User: A phenylalanine on a helix sits in the middle of this site on sirohydrochlorin chelatase from Saccharicrinis aurantiacus. The binder is a nanobody.

Target sequence: MQNTTLIILGHGSKSKNAIEDFNYIVKLVADKNEFKNVAGAHMEIAEPSLQDVVKDLYEKGERDFVIFPYFLYNGMHIRFDIPGILDKLKAEYEGISFDFTAPIGQDPIMADLIVNKVSTHIAAK

Starting nanobody: QVQLVESGGGLVQAGGSLRLSCAASGSIADAIRVGWYRQAPGKQRELVAAINSGGRILYADSVKGRFTLSRDNAKNTVYLQMNSLKPEDTAVYYCNVQFSRSYWGQGTQVTVSS

A model of the two together, with the target as the first chain:
């Protein structure tokens, strides 16, 4: 995946704590050193937006993007809004491509994470 | 802030047609999503039709082939052409425009008599 530019896409929030928590996850993924570039973007409210991040990276020479939605649920943003934004960006930027993954909340690893966090909590009593 | 005003609702016989209009107080060209929702008595508000920023349109299965969504960005207006209306289409219809926030109209009543 060293040739992959990854954009981790959060929902967005006015809460500084929520933004910091999201940025922490983005940093943890980046620190794995599995990707060429890792950037965080927000669907709404918080900066930077998905459009801002794509513009910046495109200007730096990136053309092929993987979009990972950091969402628990497959709502209108996942099913409709984000695909529309990506379609618009494909029309605006020559040679750009997007690969849009399933959201975080649809992975068997999430079950393992929940079990581990609960087990650790109970064991620490 | 964007204000949305619906018009074109009313009473119509089954099999008839209505055209709903939604006039926005400002530009909707950069909206993430524009469309129509409806709410029947005792039910949750549900999507009827929407168009995303890329130009793709989504219809609820219950209205496909009968309803047509369109927009006129120059007039900041969204339209819903409703053909072959059924009593089950009776509801309050709400215009919706999504930017960073969601904006809603006051709603217009559509009543389809048998």
């Amino acid at each position: 995946m060293q040739n992959t530019t990854l954009i981790i896409l959060g929902h967005g929030s006015k809460s500084k704590n929520a933004i910091e928590d999201f940025n922490y996850i983005v940093k943890l993924v980046a620190d794995k050193n599995e990707f060429k570039n890792v950037a965080g973007a927000h669907m709404e409210i918080a900066e930077p937006s998905l459009q801002d991040v794509v513009k910046d990276l495109y200007e730096k020479g990136e053309r092929d993007f993987v979009i990972f939605p950091y969402f628990l649920y497959n709502g209108m943003h996942i099913r409709f809004d984000i695909p529309g934004i990506l379609d618009k960006l494909k029309a605006e930027y020559e040679g750009i491509s997007f690969d849009f993954t399933a959201p975080i909340g649809q992975d068997p690893i999430m079950a393992d994470l929940i079990v581990n966090k609960v087990s650790t909590h109970i064991a620490a009593k | 802030q964007v204000q949305l005003v619906e018009s074109g609702g009313g009473l119509v016989q089954a099999g008839g047609s209505l055209r709903l209009s939604c006039a926005a107080s400002g530009s909707i060209a950069d909206a993430i999503r524009v469309g129509w929702y409806r709410q029947a008595p005792g039910k949750q508000r549900e999507l009827v039709a929407a168009i995303n920023s890329g130009g793709r349109i989504l219809y609820a299965d219950s209205v496909k082939g009968r309803f047509t969504l369109s927009r006129d960005n120059a007039k900041n207006t969204v339209y819903l052409q409703m053909n072959s209306l059924k009593p089950e289409d009776t509801a309050v219809y709400y215009c919706n425009v999504q930017f960073s926030r969601s904006y809603w109209g006051q709603g217009t009543q559509v009543t389809v008599s048998s």

How do they fit together?

Reply: That residue is the target's F80, and the binder surrounds it with R33 from CDR1 and A50, N52 and L58 from CDR2. Binder D30, R33 and R56 form salt bridges with target K88, D81 and D87 respectively, while N52, S53 and G54 of CDR2 hydrogen bond to the helix backbone. Numbering runs sequentially along each chain and follows no antibody scheme. All structures and outcomes here are predictions, and none has been checked by experiment.

User: Call the running best design the template. What do the binder substitutions I32Y and Q98R do in the first trial?

Reply: The pair ranks higher than the start and becomes the template. In CDR1, I32 rests only against target D81. The tyrosine also reaches M43, E44 and I85, hydrogen bonding to E44 and the M43 backbone. Position 98 in CDR3 merely trades a faint contact with target E44 for one with H77. The tyrosine's reach and polar tip look like the cause, though the substitutions are not separated.

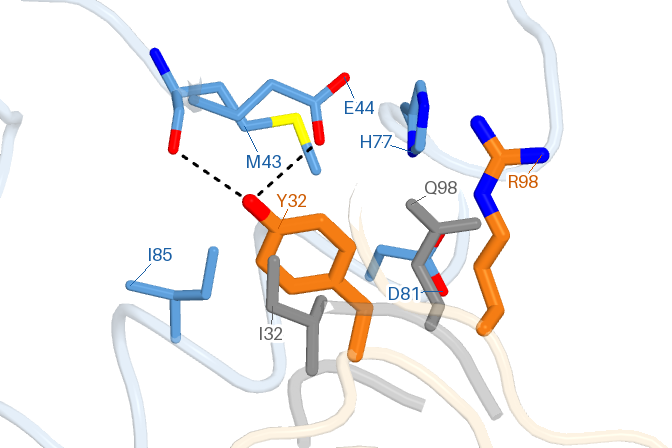
I32Y and Q98R, with old side chains gray, new ones orange, and target M43, E44, H77, D81 and I85 blue. In every panel, a dashed line is a polar contact in that particular model; the text counts only contacts that most of the models share.

User: What about R33F with L58F?

Reply: That scores far below the template. R33 normally lies against target M76 and F80 and pairs with D81, while L58 leans on F80. The variant cannot be placed reliably, so its contacts are unknown. Phenylalanine cannot form the salt bridge, which may be part of the cost.

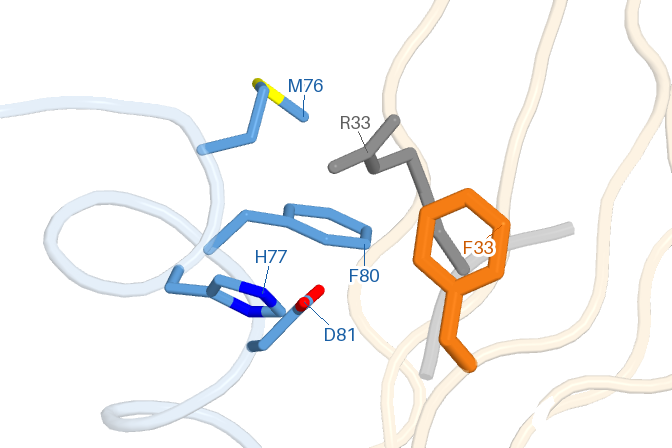
R33F beside target M76, H77, F80 and D81.

User: And R33W with N52Q?

Reply: The modelled interaction gets much weaker, and no dependable binding mode emerges. Tryptophan has no charge to offer target D81, and the longer glutamine may misplace the amide with which N52 bonds to the target's F80 backbone. Either could be responsible.

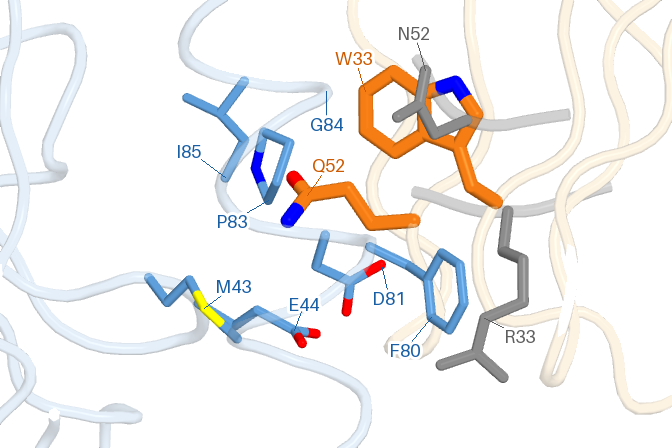
R33W and N52Q near target F80, D81, P83 and G84.

User: How do N52Y and S100N fare?

Reply: They rank far lower, with the binder's position left uncertain. In the template, N52 fits against target F80 and G84, whereas S100 in CDR3 only grazes E44. A tyrosine may be too large so close to the helix, but that is an inference from the old contacts.

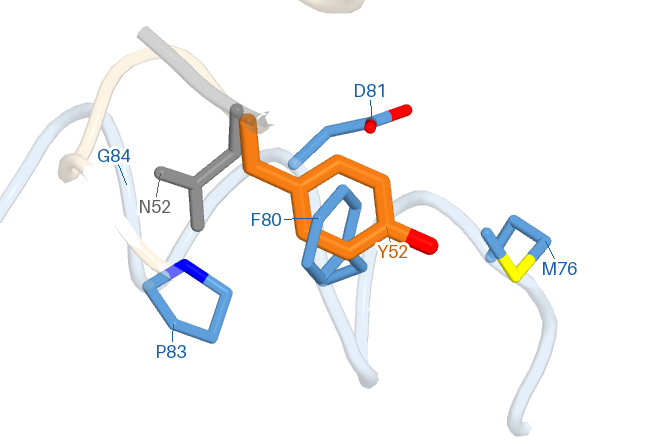
N52Y laid onto the earlier design's pose, near target F80, D81, P83 and G84.

User: What does R101G do alone?

Reply: It is predicted to stabilize the complex and is carried forward. The CDR3 arginine has no lasting contact with the target, but glycine hydrogen bonds through its backbone to target E44. Removing the side chain plausibly lets the loop settle closer. Elsewhere, binder Y32 gains contact with H77 and binder S53 with I85 and K88, while their respective bonds to the M43 and I85 backbones disappear.

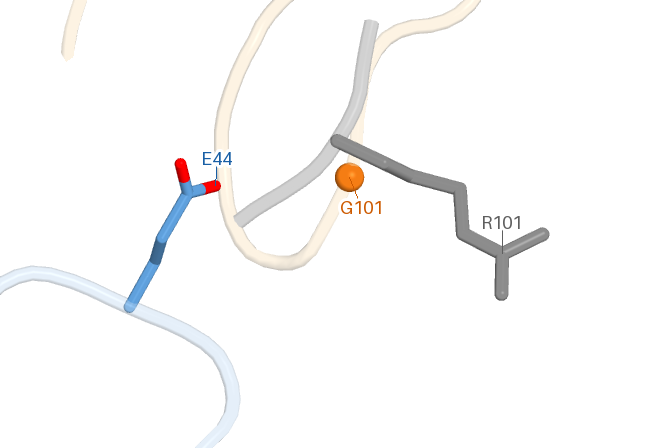
R101G and target E44, with the old binder laid onto the new pose.

User: What happens with D30N and S100N?

Reply: This design scores above the template and replaces it. Position 30 in CDR1 only brushes target K88, before and after. At 100, a serine that skims target E44 and I45 becomes an asparagine that hydrogen bonds to the I45 backbone. The amide's extra reach is a reasonable explanation, although D30N may contribute. S100N is evidently acceptable here, which casts suspicion on N52Y in the earlier pairing.

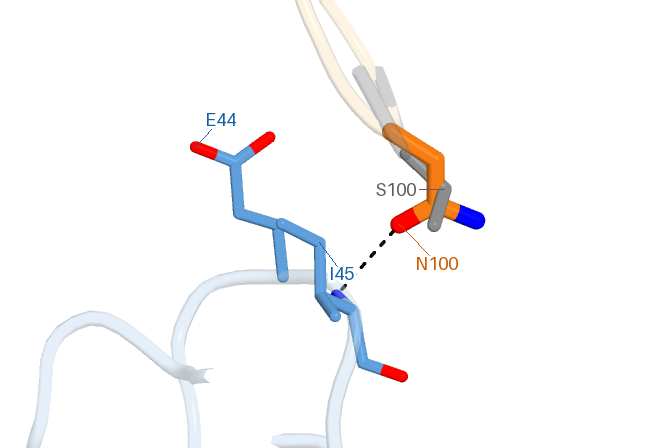
S100N next to target E44 and I45.

User: What about R33D with L58Y?

Reply: They are predicted to destabilize the complex greatly, and the variant has no trustworthy placement. Both original residues cover target M76 and F80. Aspartate would shorten that cover and set a negative charge facing target D81, a likely penalty whatever the tyrosine does.

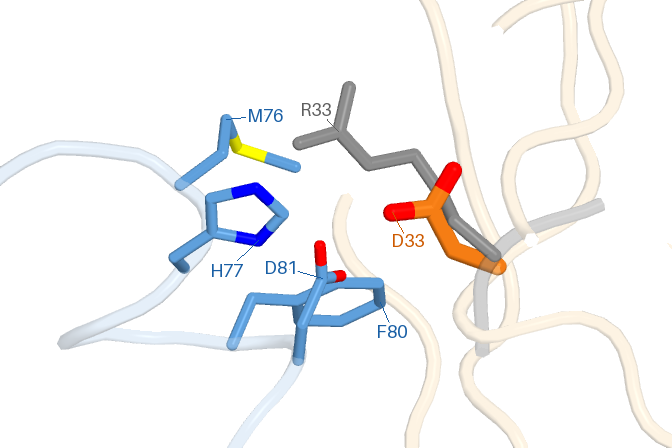
R33D among target M76, H77, F80 and D81.

User: And R33K by itself?

Reply: It ranks lower. Lysine keeps the salt bridge to target D81 and the contact with F80 but no longer reaches M76, and binder A50 comes away from F80. Positive charge alone therefore seems insufficient. Arginine's broad, flat end probably fills this patch better.

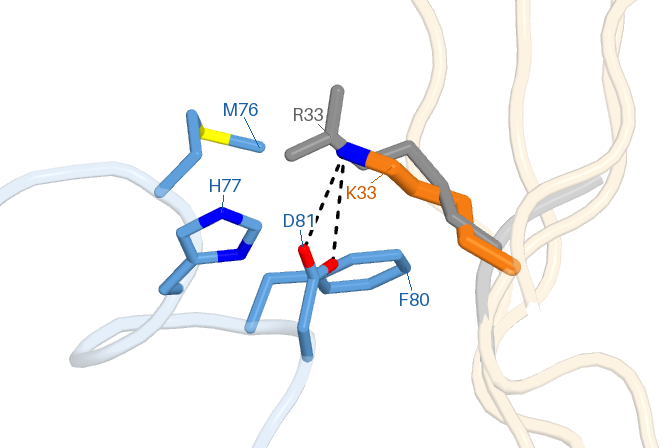
R33K with target M76, H77, F80 and D81.

User: What comes of S53Y and G54D?

Reply: The modelled interaction gets weaker. In CDR2, Y53 still meets target I85 and K88 but leaves G84. The backbone bond from binder G54 to target G84 is lost, and the new aspartate sits close to target D87, where like charges would repel. Binder A29 also loses its backbone bond to K88. Position 54 looks the likelier source of trouble.

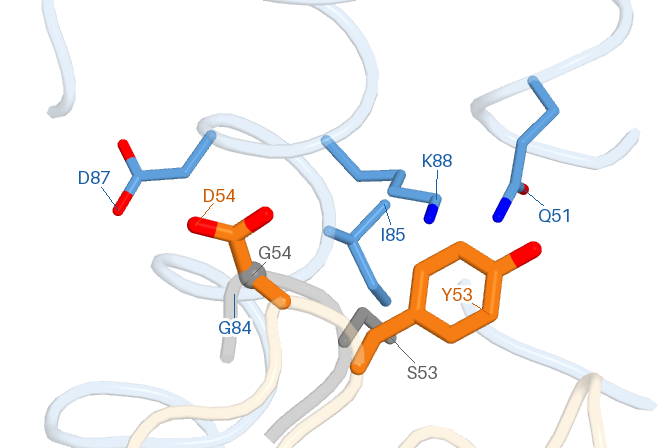
S53Y and G54D near target G84, I85, D87 and K88.

User: How does R98P compare?

Reply: It scores below the template. The arginine has no steady partner and proline only grazes target E44, so direct contacts explain little. Binder S53 shifts from packing against the helix to bonding with its backbone. Proline might constrain CDR3 unfavorably.

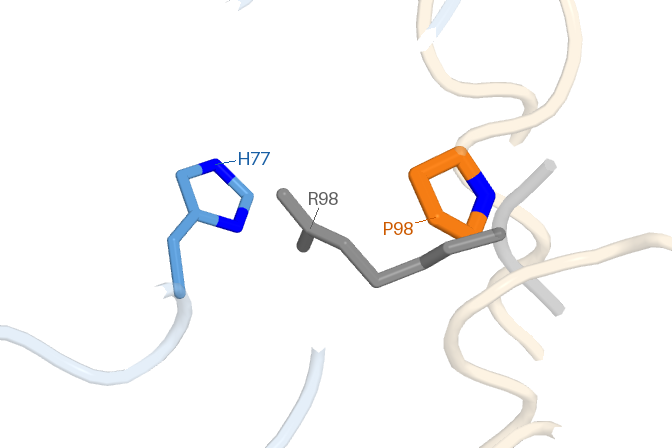
R98P and target H77.

User: What about Y32V with F99G?

Reply: The pair is predicted to destabilize the complex. Valine retains target D81 and I85 but gives up M43, H77 and E44, including the hydrogen bond. Position 99 in CDR3 hardly meets E44 either way. A new bond from binder R98 to target H11 does not rescue the design. Lost reach at 32 is the visible cost, though glycine could also loosen CDR3.

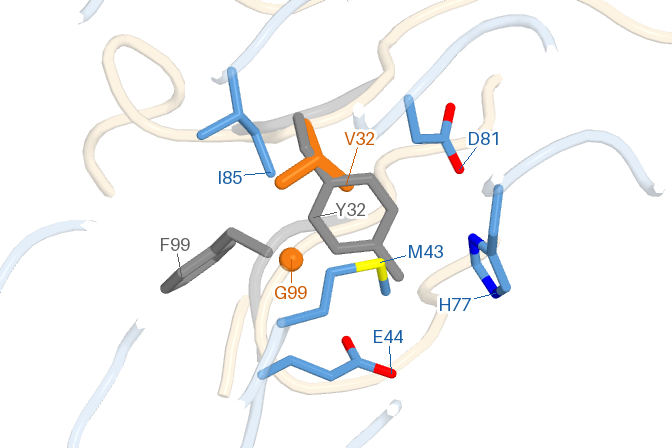
Y32V and F99G with target M43, E44, H77, D81 and I85.

User: And F99E with N100Y?

Reply: This trial ranks lower. Y100 lies against target I45 but lacks the asparagine's bond to its backbone. E99 remains a marginal contact, although it brings a negative charge toward target E44. Either the missing bond or the charge could matter.

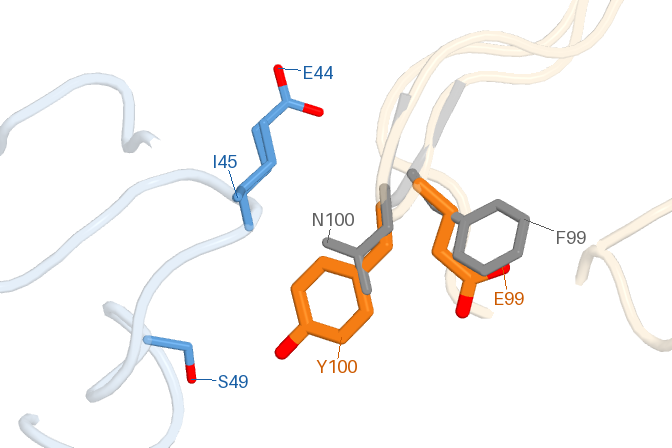
N100Y and F99E near target E44, I45 and S49.

User: What do R98Q and G101R do?

Reply: The modelled interaction becomes much weaker. Both restore starting residues. Q98 just brushes target H77, while R101 loses the backbone bond to target E44, and neighboring N100 loses its bond to I45. Together with the trial of R101G alone, this suggests that glycine helps seat this stretch of CDR3.

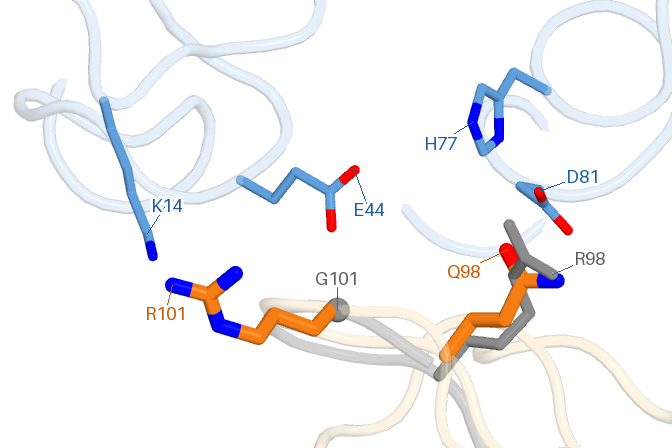
G101R and R98Q with target K14, E44, H77 and D81.

User: How about Y32T and L58F?

Reply: They score below the template. Threonine keeps only target D81 from the tyrosine's broad footprint. F58 stays on target F80 but loses M76, so the larger side chain actually reaches less of the patch. The bond from binder A29 to target K88 goes too, while binder R98 gains one to H11. Both substitutions may share the cost.

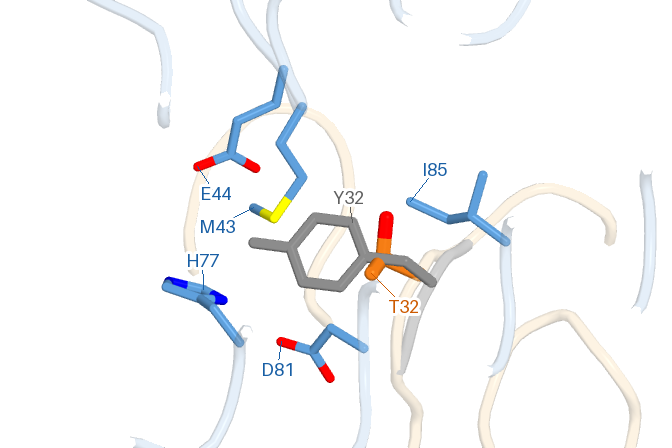
Y32T beside target M43, E44, H77, D81 and I85.

User: What is the result of R33T with R56G?

Reply: The design ranks lower. Threonine touches target F80 and hydrogen bonds to D81, but the salt bridge and M76 contact are gone. R56 in CDR2 only skims target F80 and D87 in this template, so glycine removes little direct contact. Keeping a polar link to D81 may be why this variant, like R33K, drops less than those with an aromatic or acidic residue at 33.

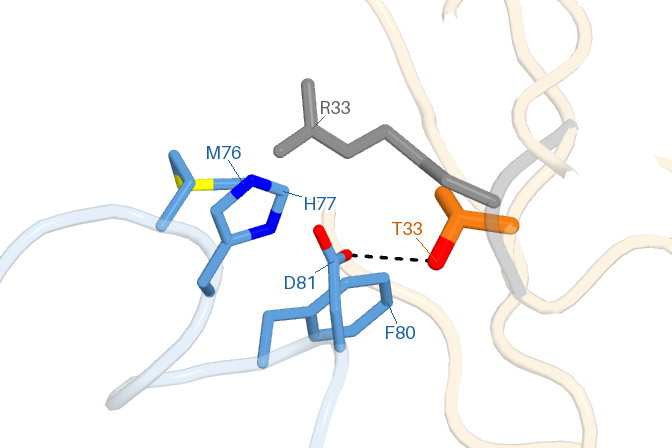
R33T near target M76, H77, F80 and D81.

User: And R33D with G54A?

Reply: That is predicted to destabilize the complex severely, leaving no reliable arrangement to inspect. Aspartate would again face target D81, and alanine might disturb the close backbone approach of binder G54 to target G84. Their shares cannot be separated.

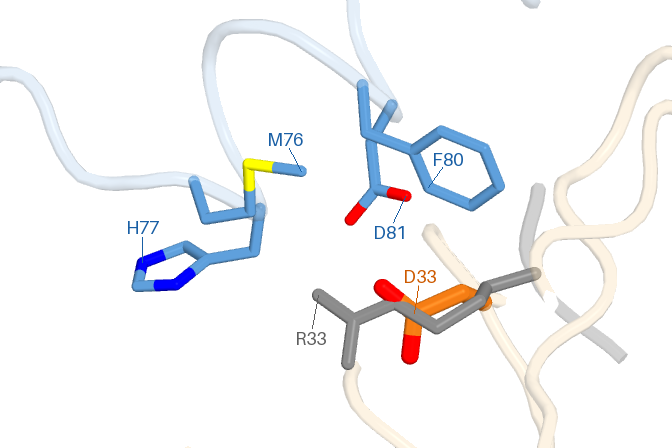
R33D alongside target M76, H77, F80 and D81.

User: What does S53L do?

Reply: It ranks about level with the template, which keeps its serine. Leucine holds target I85 and K88 while leaving G84, and binder A29 loses its bond to K88. Those losses appear tolerable. They also occur with S53Y and G54D, which points further toward G54D in that trial.

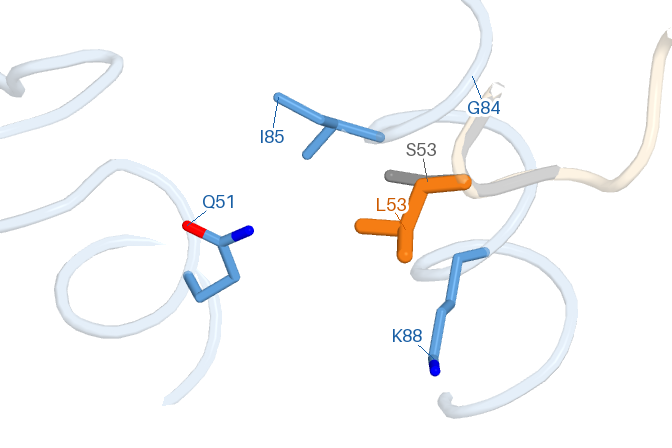
S53L with target Q51, G84, I85 and K88.

User: What about Y32I with N100Y?

Reply: The pair scores far below the template. Isoleucine contacts target M43, D81 and I85 but loses E44 and H77, and Y100 replaces the bond to the target's I45 backbone with simple packing. Binder R98 again picks up target H11. Loosening both CDR1 and CDR3 from the same target loop may explain the size of the drop.

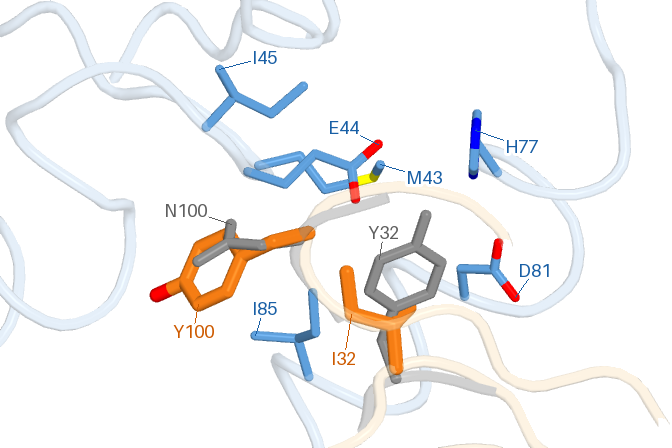
Y32I and N100Y among target M43, E44, I45, H77, D81 and I85.

User: Which design is best overall?

Reply: The template carrying D30N, I32Y, Q98R, S100N and R101G. It ranks far higher than the start, and its interface is predicted with confidence.

Final nanobody: QVQLVESGGGLVQAGGSLRLSCAASGSIANAYRVGWYRQAPGKQRELVAAINSGGRILYADSVKGRFTLSRDNAKNTVYLQMNSLKPEDTAVYYCNVRFNGSYWGQGTQVTVSS

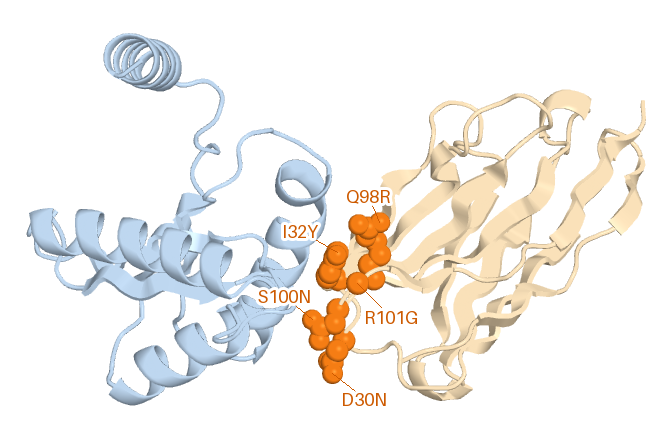
The whole final complex, with the target pale blue, the binder pale orange and side chains that differ from the start as orange spheres.

User: What does this target want from a binder?

Reply: The predictions favor a binder that holds both the helical patch around target F80 and the loop from M43 to I45.

On the helical patch, they favor arginine at binder position 33, which pairs with D81 while covering M76 and F80. Even lysine falls short. Binder A50, N52 and L58 complete the enclosure of F80, and G54 bonds to the target's G84 backbone. Position 53 accepts either serine or leucine.

Toward the loop, they favor tyrosine at binder position 32, long enough to span both regions and hydrogen bond to E44. In CDR3, asparagine at 100 bonds to the target's I45 backbone, and glycine at 101 offers its own backbone to E44.

Designs rank lower with acidic or aromatic residues at 33, proline at 98 or arginine at 101. They also rank lower with smaller residues at 32, larger ones at 52, aromatics at 58 or 100, and replacements for G54, including an aspartate beside target D87. Only the preferences at 33, 98 and 101 and the tolerance at 53 have support from single substitutions, so the others are more tentative.